The binder covers a mixed surface of helix, strand and loop on an excisionase-family DNA binding domain-containing protein from Micromonosporaceae, where small and hydrophobic residues lie among charged side chains. The binder is a nanobody (VHH) of 113 residues. Every structure and effect described here is computed, and none comes from a binding measurement.

Target sequence, possibly one domain of the full protein: MKTDRPAGHPQRFYTVAEAAQLLRTCDMTLYRSIRAGEFPAIRIRGRYVVPAKAIDAMEAEALTNGLVDVADYCPRSVA

Starting nanobody: QVQLQESGGGLVQPGGSLRLSCAASGTFRRSSLLGWYRQAPGKERELVASITGGGDPVYAESVEGRFTISRDNVKNTLYLQMNSLKPEDTAMYYCRDFFRKSWGQGTQVTVSS

Modelled complex:
Amino acid sequence: MKTDRPAGHPQRFYTVAEAAQLLRTCDMTLYRSIRAGEFPAIRIRGRYVVPAKAIDAMEAEALTNGLVDVADYCPRSVA
Amino acid sequence: QVQLQESGGGLVQPGGSLRLSCAASGTFRRSSLLGWYRQAPGKERELVASITGGGDPVYAESVEGRFTISRDNVKNTLYLQMNSLKPEDTAMYYCRDFFRKSWGQGTQVTVSS
């Protein structure tokens, strides 16, 4: 994560793993959503990346319509 | 339920331009996340461009610098301006409202000499 912004406003991107962590879900759940066209991601060199502003937009929409809990599907973590 | 209808596709020569439009039967909200996908025969559907309610666009690597996504809140219309078209841009193009989980019928874009 970057705390500084450079001059201009470059788009930040997350890997699928990073986006899944931010959304408190697992990689496979998010990957399935991306492949189904249900979650915004683009391919760069054959890998999906998620625009940070797309996550911000989805978070804002969820707050307007109620919270979305995407963590329910993921297996419990092992300590 | 919102229905999406794409238009503006067609047959063009390499290097040509097209402007795709997507109209919704309801209102695109300011906070919507909208996008254009495409699917060529034998390939997976891929996101070409997205735009937030605030107007922040993102583009697939293969189209950056050539395509421009935009929206018109007065007309409730999403656009994709496609310049410098290449044969590999040939596909069915679909618009997407990520929060309404609906797909339009698509509009065919064919780039060949």

Numbering runs sequentially along each chain and follows no antibody scheme. At the start, the nanobody's L33, L47 and F98 gather around the target's P40, and its R96 hydrogen-bonds to the backbone of target G37. Salt bridges join binder E44 to target R35 and binder D56 to target K53. All mutations are in the binder, and each step is made on, and compared with, the best design so far, the incumbent.

The first step, V58L/F99Y, ranks worse than the starting design. In CDR2, V58 rests against the target's Q11, F13 and P51, while F99 in CDR3 lies on target M58 and E61. Both replacements are larger, and the variant cannot be placed reliably on the target. Crowding is a plausible cause, though either mutation could be responsible.

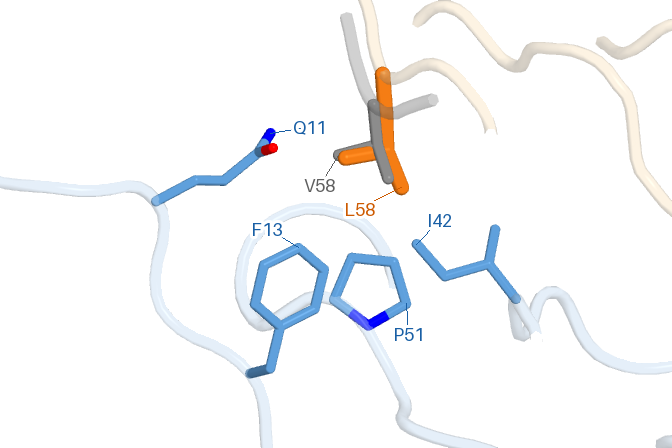
V58L beside target Q11, F13, I42 and P51, with the old side chain in gray, the new one in orange and target residues in blue. The close-ups each come from a single predicted structure, whose polar contacts are dashed; the discussion ignores those that don't recur across predictions.

S32A/F99A is predicted to strengthen binding greatly. In CDR1, S32 has no lasting contact, and A32 only grazes target E61. Position 99 gives up target M58 and E61, its alanine meeting L63 instead. Meanwhile binder R29 gains a salt bridge to target E61, and binder F98 reaches target E38. Removing the phenyl ring may open the glutamate to CDR1, but the two alanines share the credit. This design becomes the incumbent.

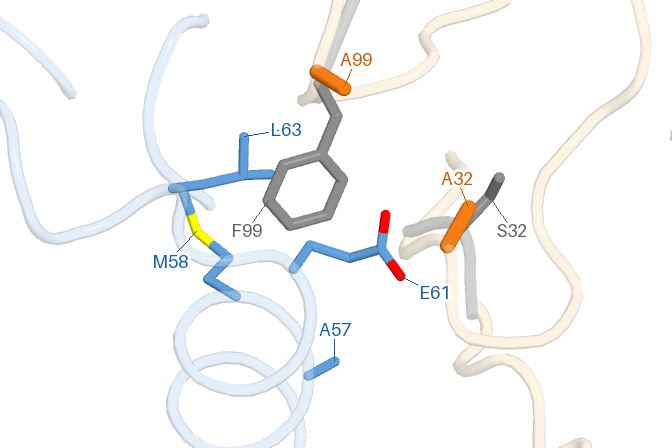
S32A and F99A with target A57, M58, E61 and L63.

With P57T/F98W the predicted effect is positive, and both mutations are carried forward. CDR2 position 57 just brushes target Q11 as either proline or threonine. The clearer change is in CDR3: F98 lies against target E38, F39 and P40, whereas W98 keeps E38 and P40, extends to M58 and hydrogen-bonds to the G37 backbone. An indole offers more surface and an NH donor that phenylalanine lacks, which may explain the gain, though it is not tested alone.

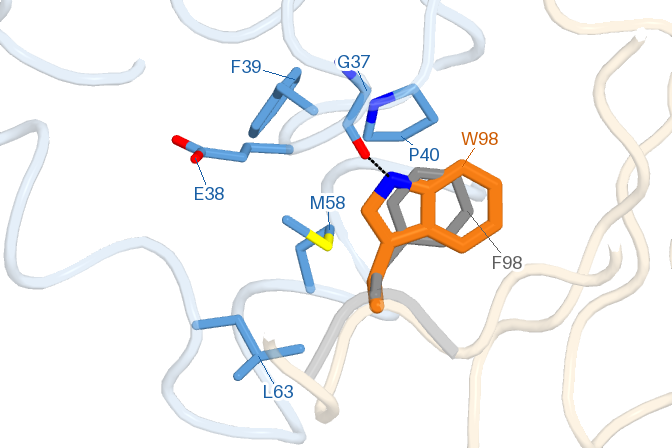
F98W among target G37, E38, F39, P40, M58 and L63.

A32D/D56H ranks far worse, and no trustworthy model of the complex emerges. In the incumbent, A32 sits at the edge of target E61 and CDR2's D56 pairs with target K53. Aspartate at 32 would bring like charges together, and a largely neutral histidine at 56 would be a poor partner for lysine. Either could account for the loss.

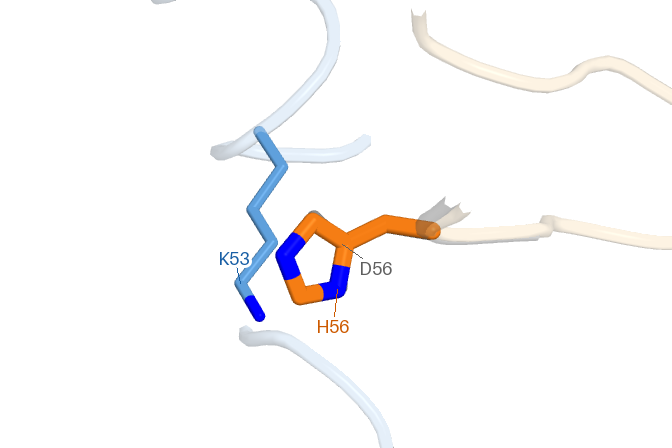
D56H near target K53, with the variant overlaid on the incumbent's pose.

G54K leaves predicted binding about unchanged. Neither glycine nor lysine at this CDR2 position holds a contact with the target, so the added length and charge apparently find nothing to engage. The incumbent keeps G54.

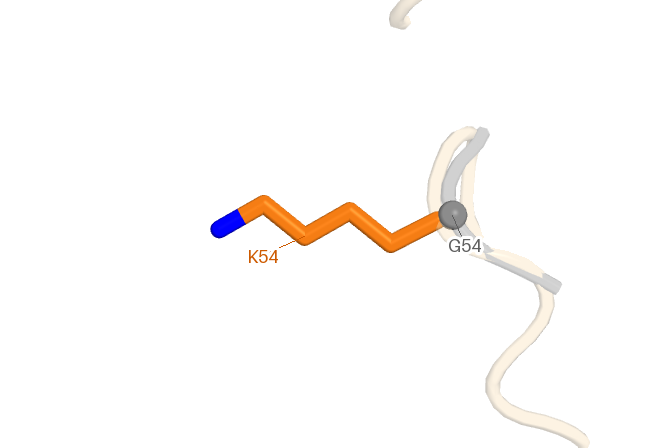
G54K, with no target residue close enough to be drawn.

For S31A/L33I, the predicted effect is strongly negative. These CDR1 residues do different jobs in the incumbent: S31 hydrogen-bonds to target E61, and L33 fills a hydrophobic patch formed by target P40, A54, A57 and M58. Alanine removes the hydroxyl, and isoleucine moves the branch closer to the backbone, where it may fit the patch less well. The variant's binding mode is too uncertain to tell these effects apart.

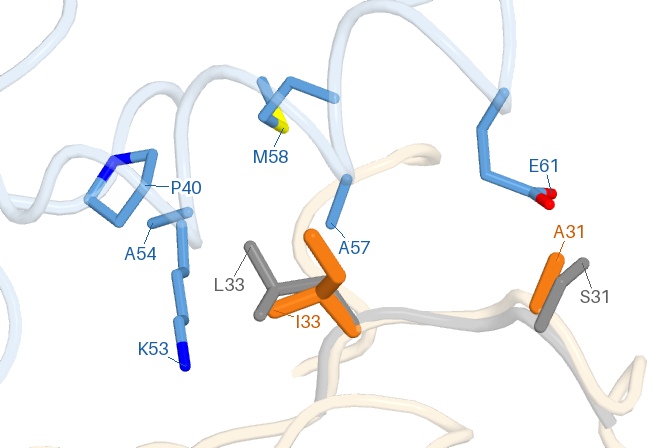
S31A and L33I superimposed on the incumbent's pose, with target P40, K53, A54, A57, M58 and E61.

A32Y/R96N is predicted to impair binding severely, again without a dependable pose. Tyrosine puts a large ring where alanine only skims target E61. In CDR3, asparagine is probably too short to reproduce the hydrogen bond from R96 to the target's G37 backbone. This step alone cannot apportion the loss.

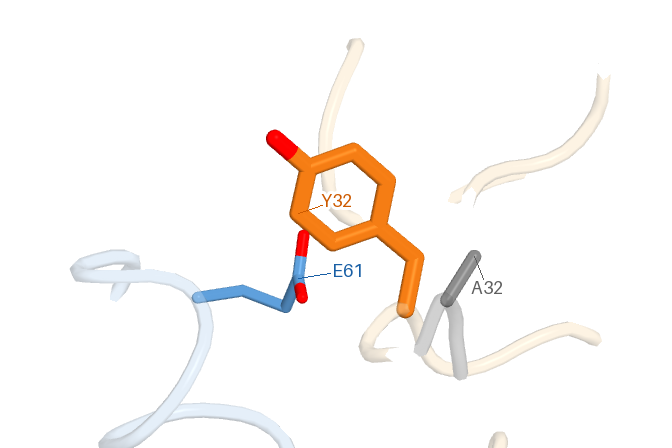
A32Y beside target E61, with the variant placed on the incumbent's pose.

S31F/W98F ranks far below the incumbent. F31 still lies against target E61 but cannot supply serine's hydrogen bond. F98 returns to target E38, F39 and P40, giving up the G37 hydrogen bond and the contact with M58. Binder A32 gains a backbone hydrogen bond to target E61, while binder T52 shifts from target K53 toward A57 and binder V58 leaves target I42. The rings seem unable to make up for the polar contacts they replace.

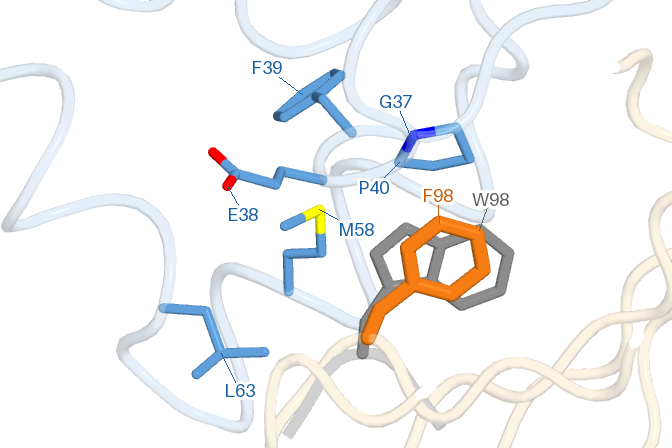
W98F with target G37, E38, F39, P40, M58 and L63.

D56N/A99G is predicted to weaken binding sharply, and the model cannot settle on a placement. Asparagine keeps roughly the shape of D56 but lacks the charge that pairs with target K53. Glycine removes the methyl group that lightly touches target L63 and may also loosen CDR3. Lost charge and added flexibility are both reasonable explanations.

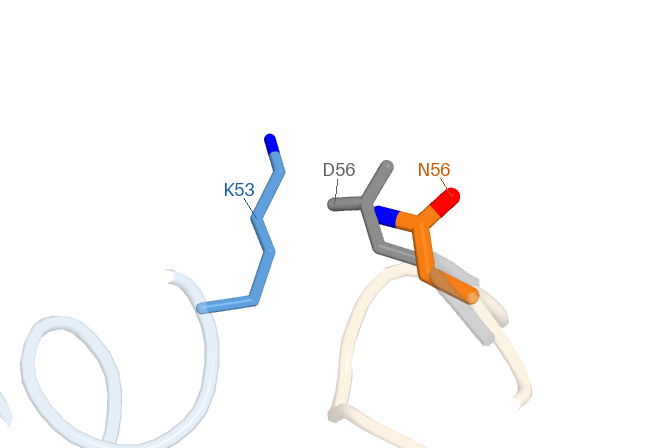
D56N next to target K53.

The pair L33V/W98I also ranks far worse. In the incumbent, L33 and W98 both cover target P40 and M58. Valine has less reach than leucine, and isoleucine has neither the broad face of tryptophan nor its donor for the target's G37 backbone. The variant has no reliable pose, but the result suggests that hydrophobicity alone is not enough at this patch.

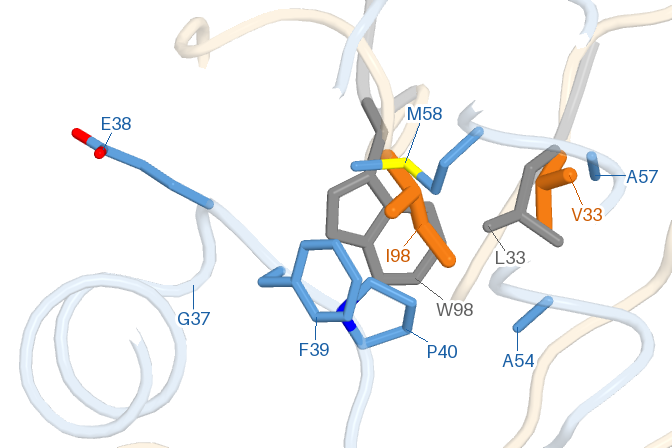
L33V and W98I overlaid on the incumbent's pose, with target G37, E38, F39, P40, A54, A57 and M58.

V58A, on its own, is predicted to improve binding. In the incumbent, valine contacts target F13, I42 and P51, and alanine retains only P51. However, the binder's own E61, a framework residue, now forms a backbone-to-backbone hydrogen bond with target R43 and rests against target I44, and binder T52 gains contact with target A57. The smaller side chain probably lets the neighbouring framework settle against the target's strand, a reading consistent with the poor showing of the V58L pair. The A58 design is the new incumbent.

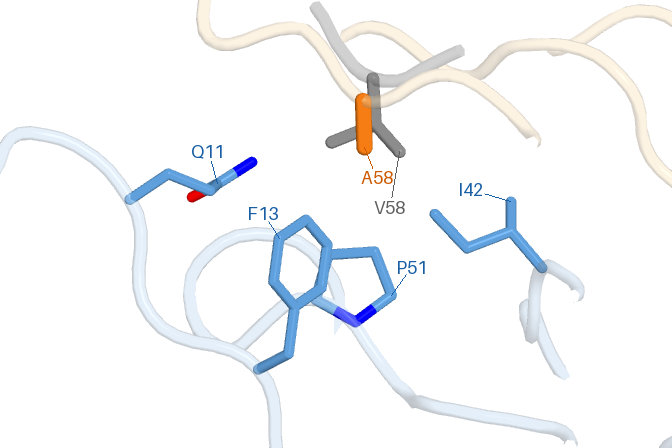
V58A with target Q11, F13, I42 and P51.

R29N/D56M has a large negative predicted effect. In CDR1, N29 loses the arginine's salt bridge to target E61 and finds no other stable contact. M56 still leans on target K53, but without a charge to pair with it. The hydrogen bond from binder S31 to target E61 also goes, as does the contact between binder W98 and target M58. The loss of charge pairing is the likely cause, with each site's share unknown.

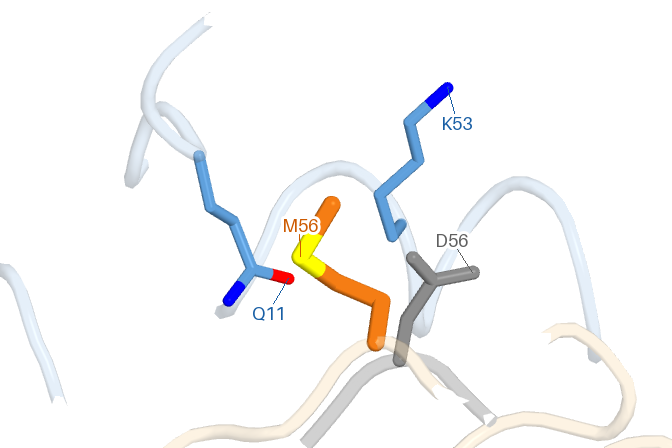
D56M beside target Q11 and K53.

S50F/R96Y ranks much worse. In CDR2, S50 only just reaches target P51, while F50 spreads over P40, P51, K53 and A54. Its neighbours lose ground: binder L33 leaves target A54, binder T52 leaves target K53, and the salt bridge from D56 breaks. Y96 merely skims target G37 and E38, without arginine's hydrogen bond. Binder E44 picks up a salt bridge to target R43 and a hydrogen bond to target Y48, but the new contacts appear not to repay those lost.

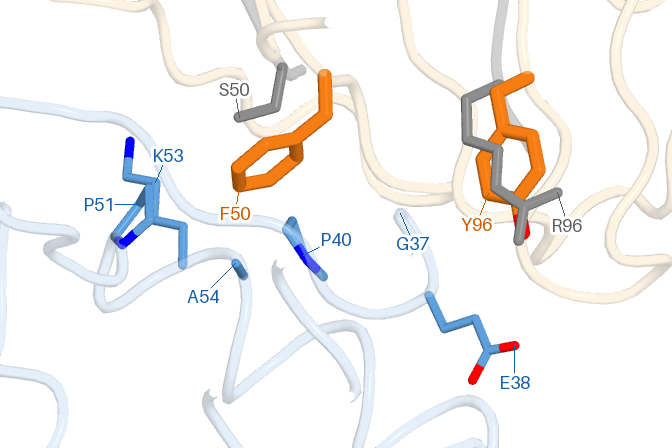
S50F and R96Y with target G37, E38, P40, P51, K53 and A54.

D56E/R96Y is predicted to impair binding heavily. E56 keeps the negative charge and still touches target K53, yet it forms no salt bridge, so side-chain length may matter as well as charge. Y96 again fails to hydrogen-bond to target G37, and binder L33 loses target M58. With both changed together, the cost of glutamate itself remains open.

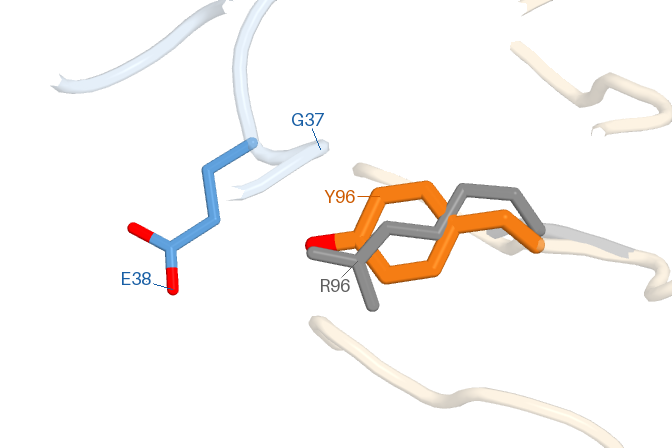
R96Y beside target G37 and E38.

The predicted effect of T52Y/R96Q is strongly negative. In CDR2, Y52 adds target A54 to threonine's contacts with K53 and A57, and Q96 preserves the hydrogen bond to the target's G37 backbone. Binder W98, however, moves its hydrogen bond from target G37 to the E38 backbone and comes off P40, while binder A32 and A99 gain contacts with target E61. The displaced tryptophan may be the cost, but the contacts do not show which mutation moves it.

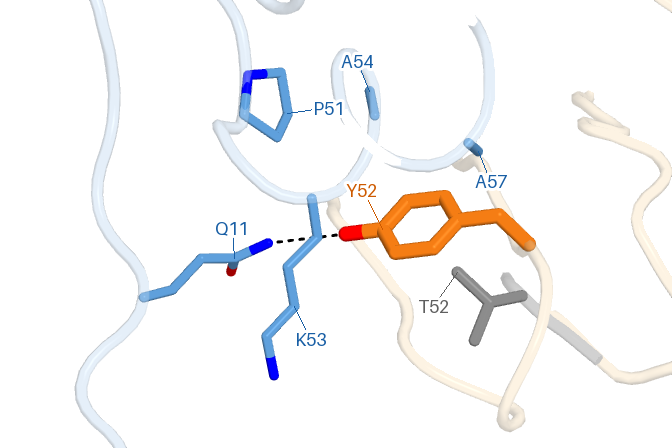
T52Y with target Q11, P51, K53, A54 and A57.

A32Y by itself ranks far worse. Tyrosine makes fuller contact with target E61 than alanine does, but the interface suffers elsewhere: binder L33 loses target A57, D56 loses its salt bridge to target K53, and binder T57 loses a backbone hydrogen bond to target Q11. The ring seems to act as a wedge that shifts CDR1 and CDR2. Its bulk could also have contributed to the earlier A32Y/R96N result.

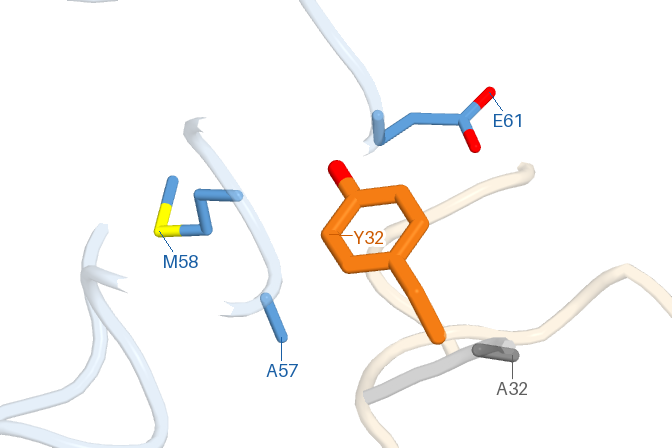
A32Y with target A57, M58 and E61.

The single mutation R96S is predicted to weaken binding greatly. Serine makes no sustained contact where arginine hydrogen-bonds to the target's G37 backbone. Binder W98 again swaps its hydrogen bond from target G37 to the E38 backbone, and it no longer nestles against E38. Added contacts from binder E44 to target R35 and binder A99 to target E61 do not compensate. Since W98 also shifts in the Q96 variant, arginine may help position the tryptophan as well as making its own bond.

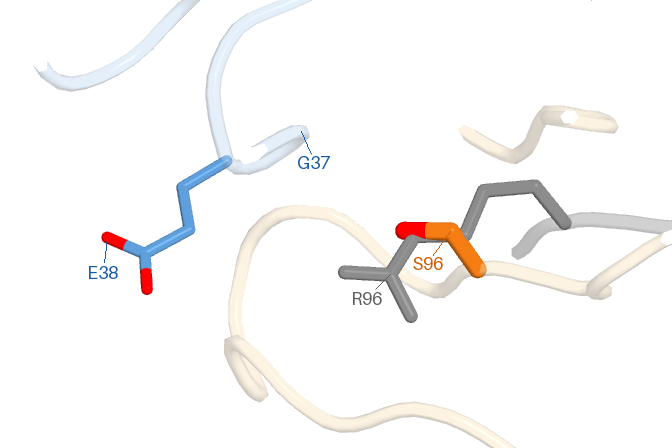
R96S near target G37 and E38.

R29D/L33R ranks far worse, with no credible docked arrangement. Aspartate reverses the charge that pairs with target E61. Arginine at 33 would put a long, charged side chain into the nonpolar patch of target P40, A54, A57 and M58. Both changes look chemically unfavourable, and their effects cannot be separated.

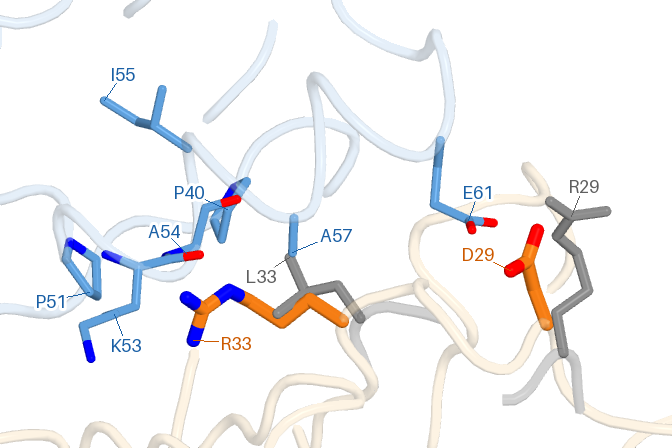
R29D and L33R superimposed on the incumbent's pose, with target P40, P51, K53, A54, I55, A57 and E61.

The best design overall is the incumbent carrying S32A/P57T/V58A/F98W/F99A. It ranks far better than the start, and its interface is predicted with confidence.

Final nanobody: QVQLQESGGGLVQPGGSLRLSCAASGTFRRSALLGWYRQAPGKERELVASITGGGDTAYAESVEGRFTISRDNVKNTLYLQMNSLKPEDTAMYYCRDWARKSWGQGTQVTVSS

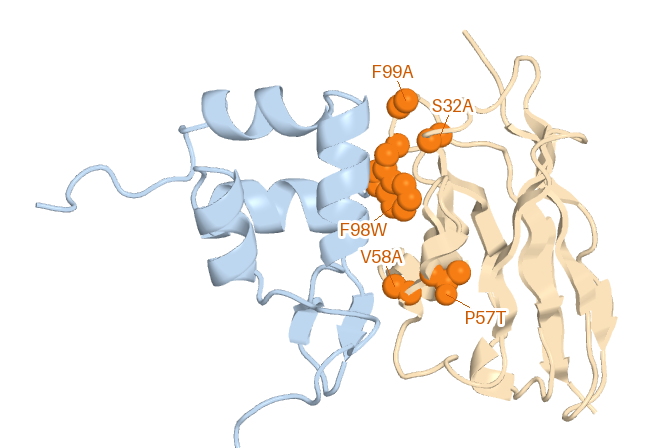
The whole final complex, with the target in pale blue, the binder in pale orange and the side chains that differ from the start as orange spheres.

Against this target, the predictions favor a closely fitted hydrophobic centre with polar anchors around it. Binder L33 and W98 cover target P40 and M58, supported by framework L47 on target P40, A41 and I42. The target's G37 loop takes backbone hydrogen bonds from binder R96 and W98, with binder Y37 and W103 alongside. Every variant replacing R96 ranks far worse, including one that keeps its hydrogen bond. Target E61 suits arginine at binder position 29 and serine at 31, target K53 suits aspartate at 56, and target R35 pairs with binder E44. The evidence for positions 29, 31, 33, 56 and 98 comes from paired mutations, so their individual contributions are less certain.

Between these anchors, the predictions favor small side chains. Alanine at binder position 58 appears to let the framework meet the target's R43 and I44, and alanines at 32 and 99 seem to leave room around target E61, although the variant with glycine at 99 fares poorly. Position 54 tolerates lysine without benefit. The changes to avoid are those that remove the charge pairs, shrink or charge the hydrophobic centre, or add aromatic bulk at 32, and probably at 31, 50 and 52, where the variants carrying such rings lose contacts elsewhere.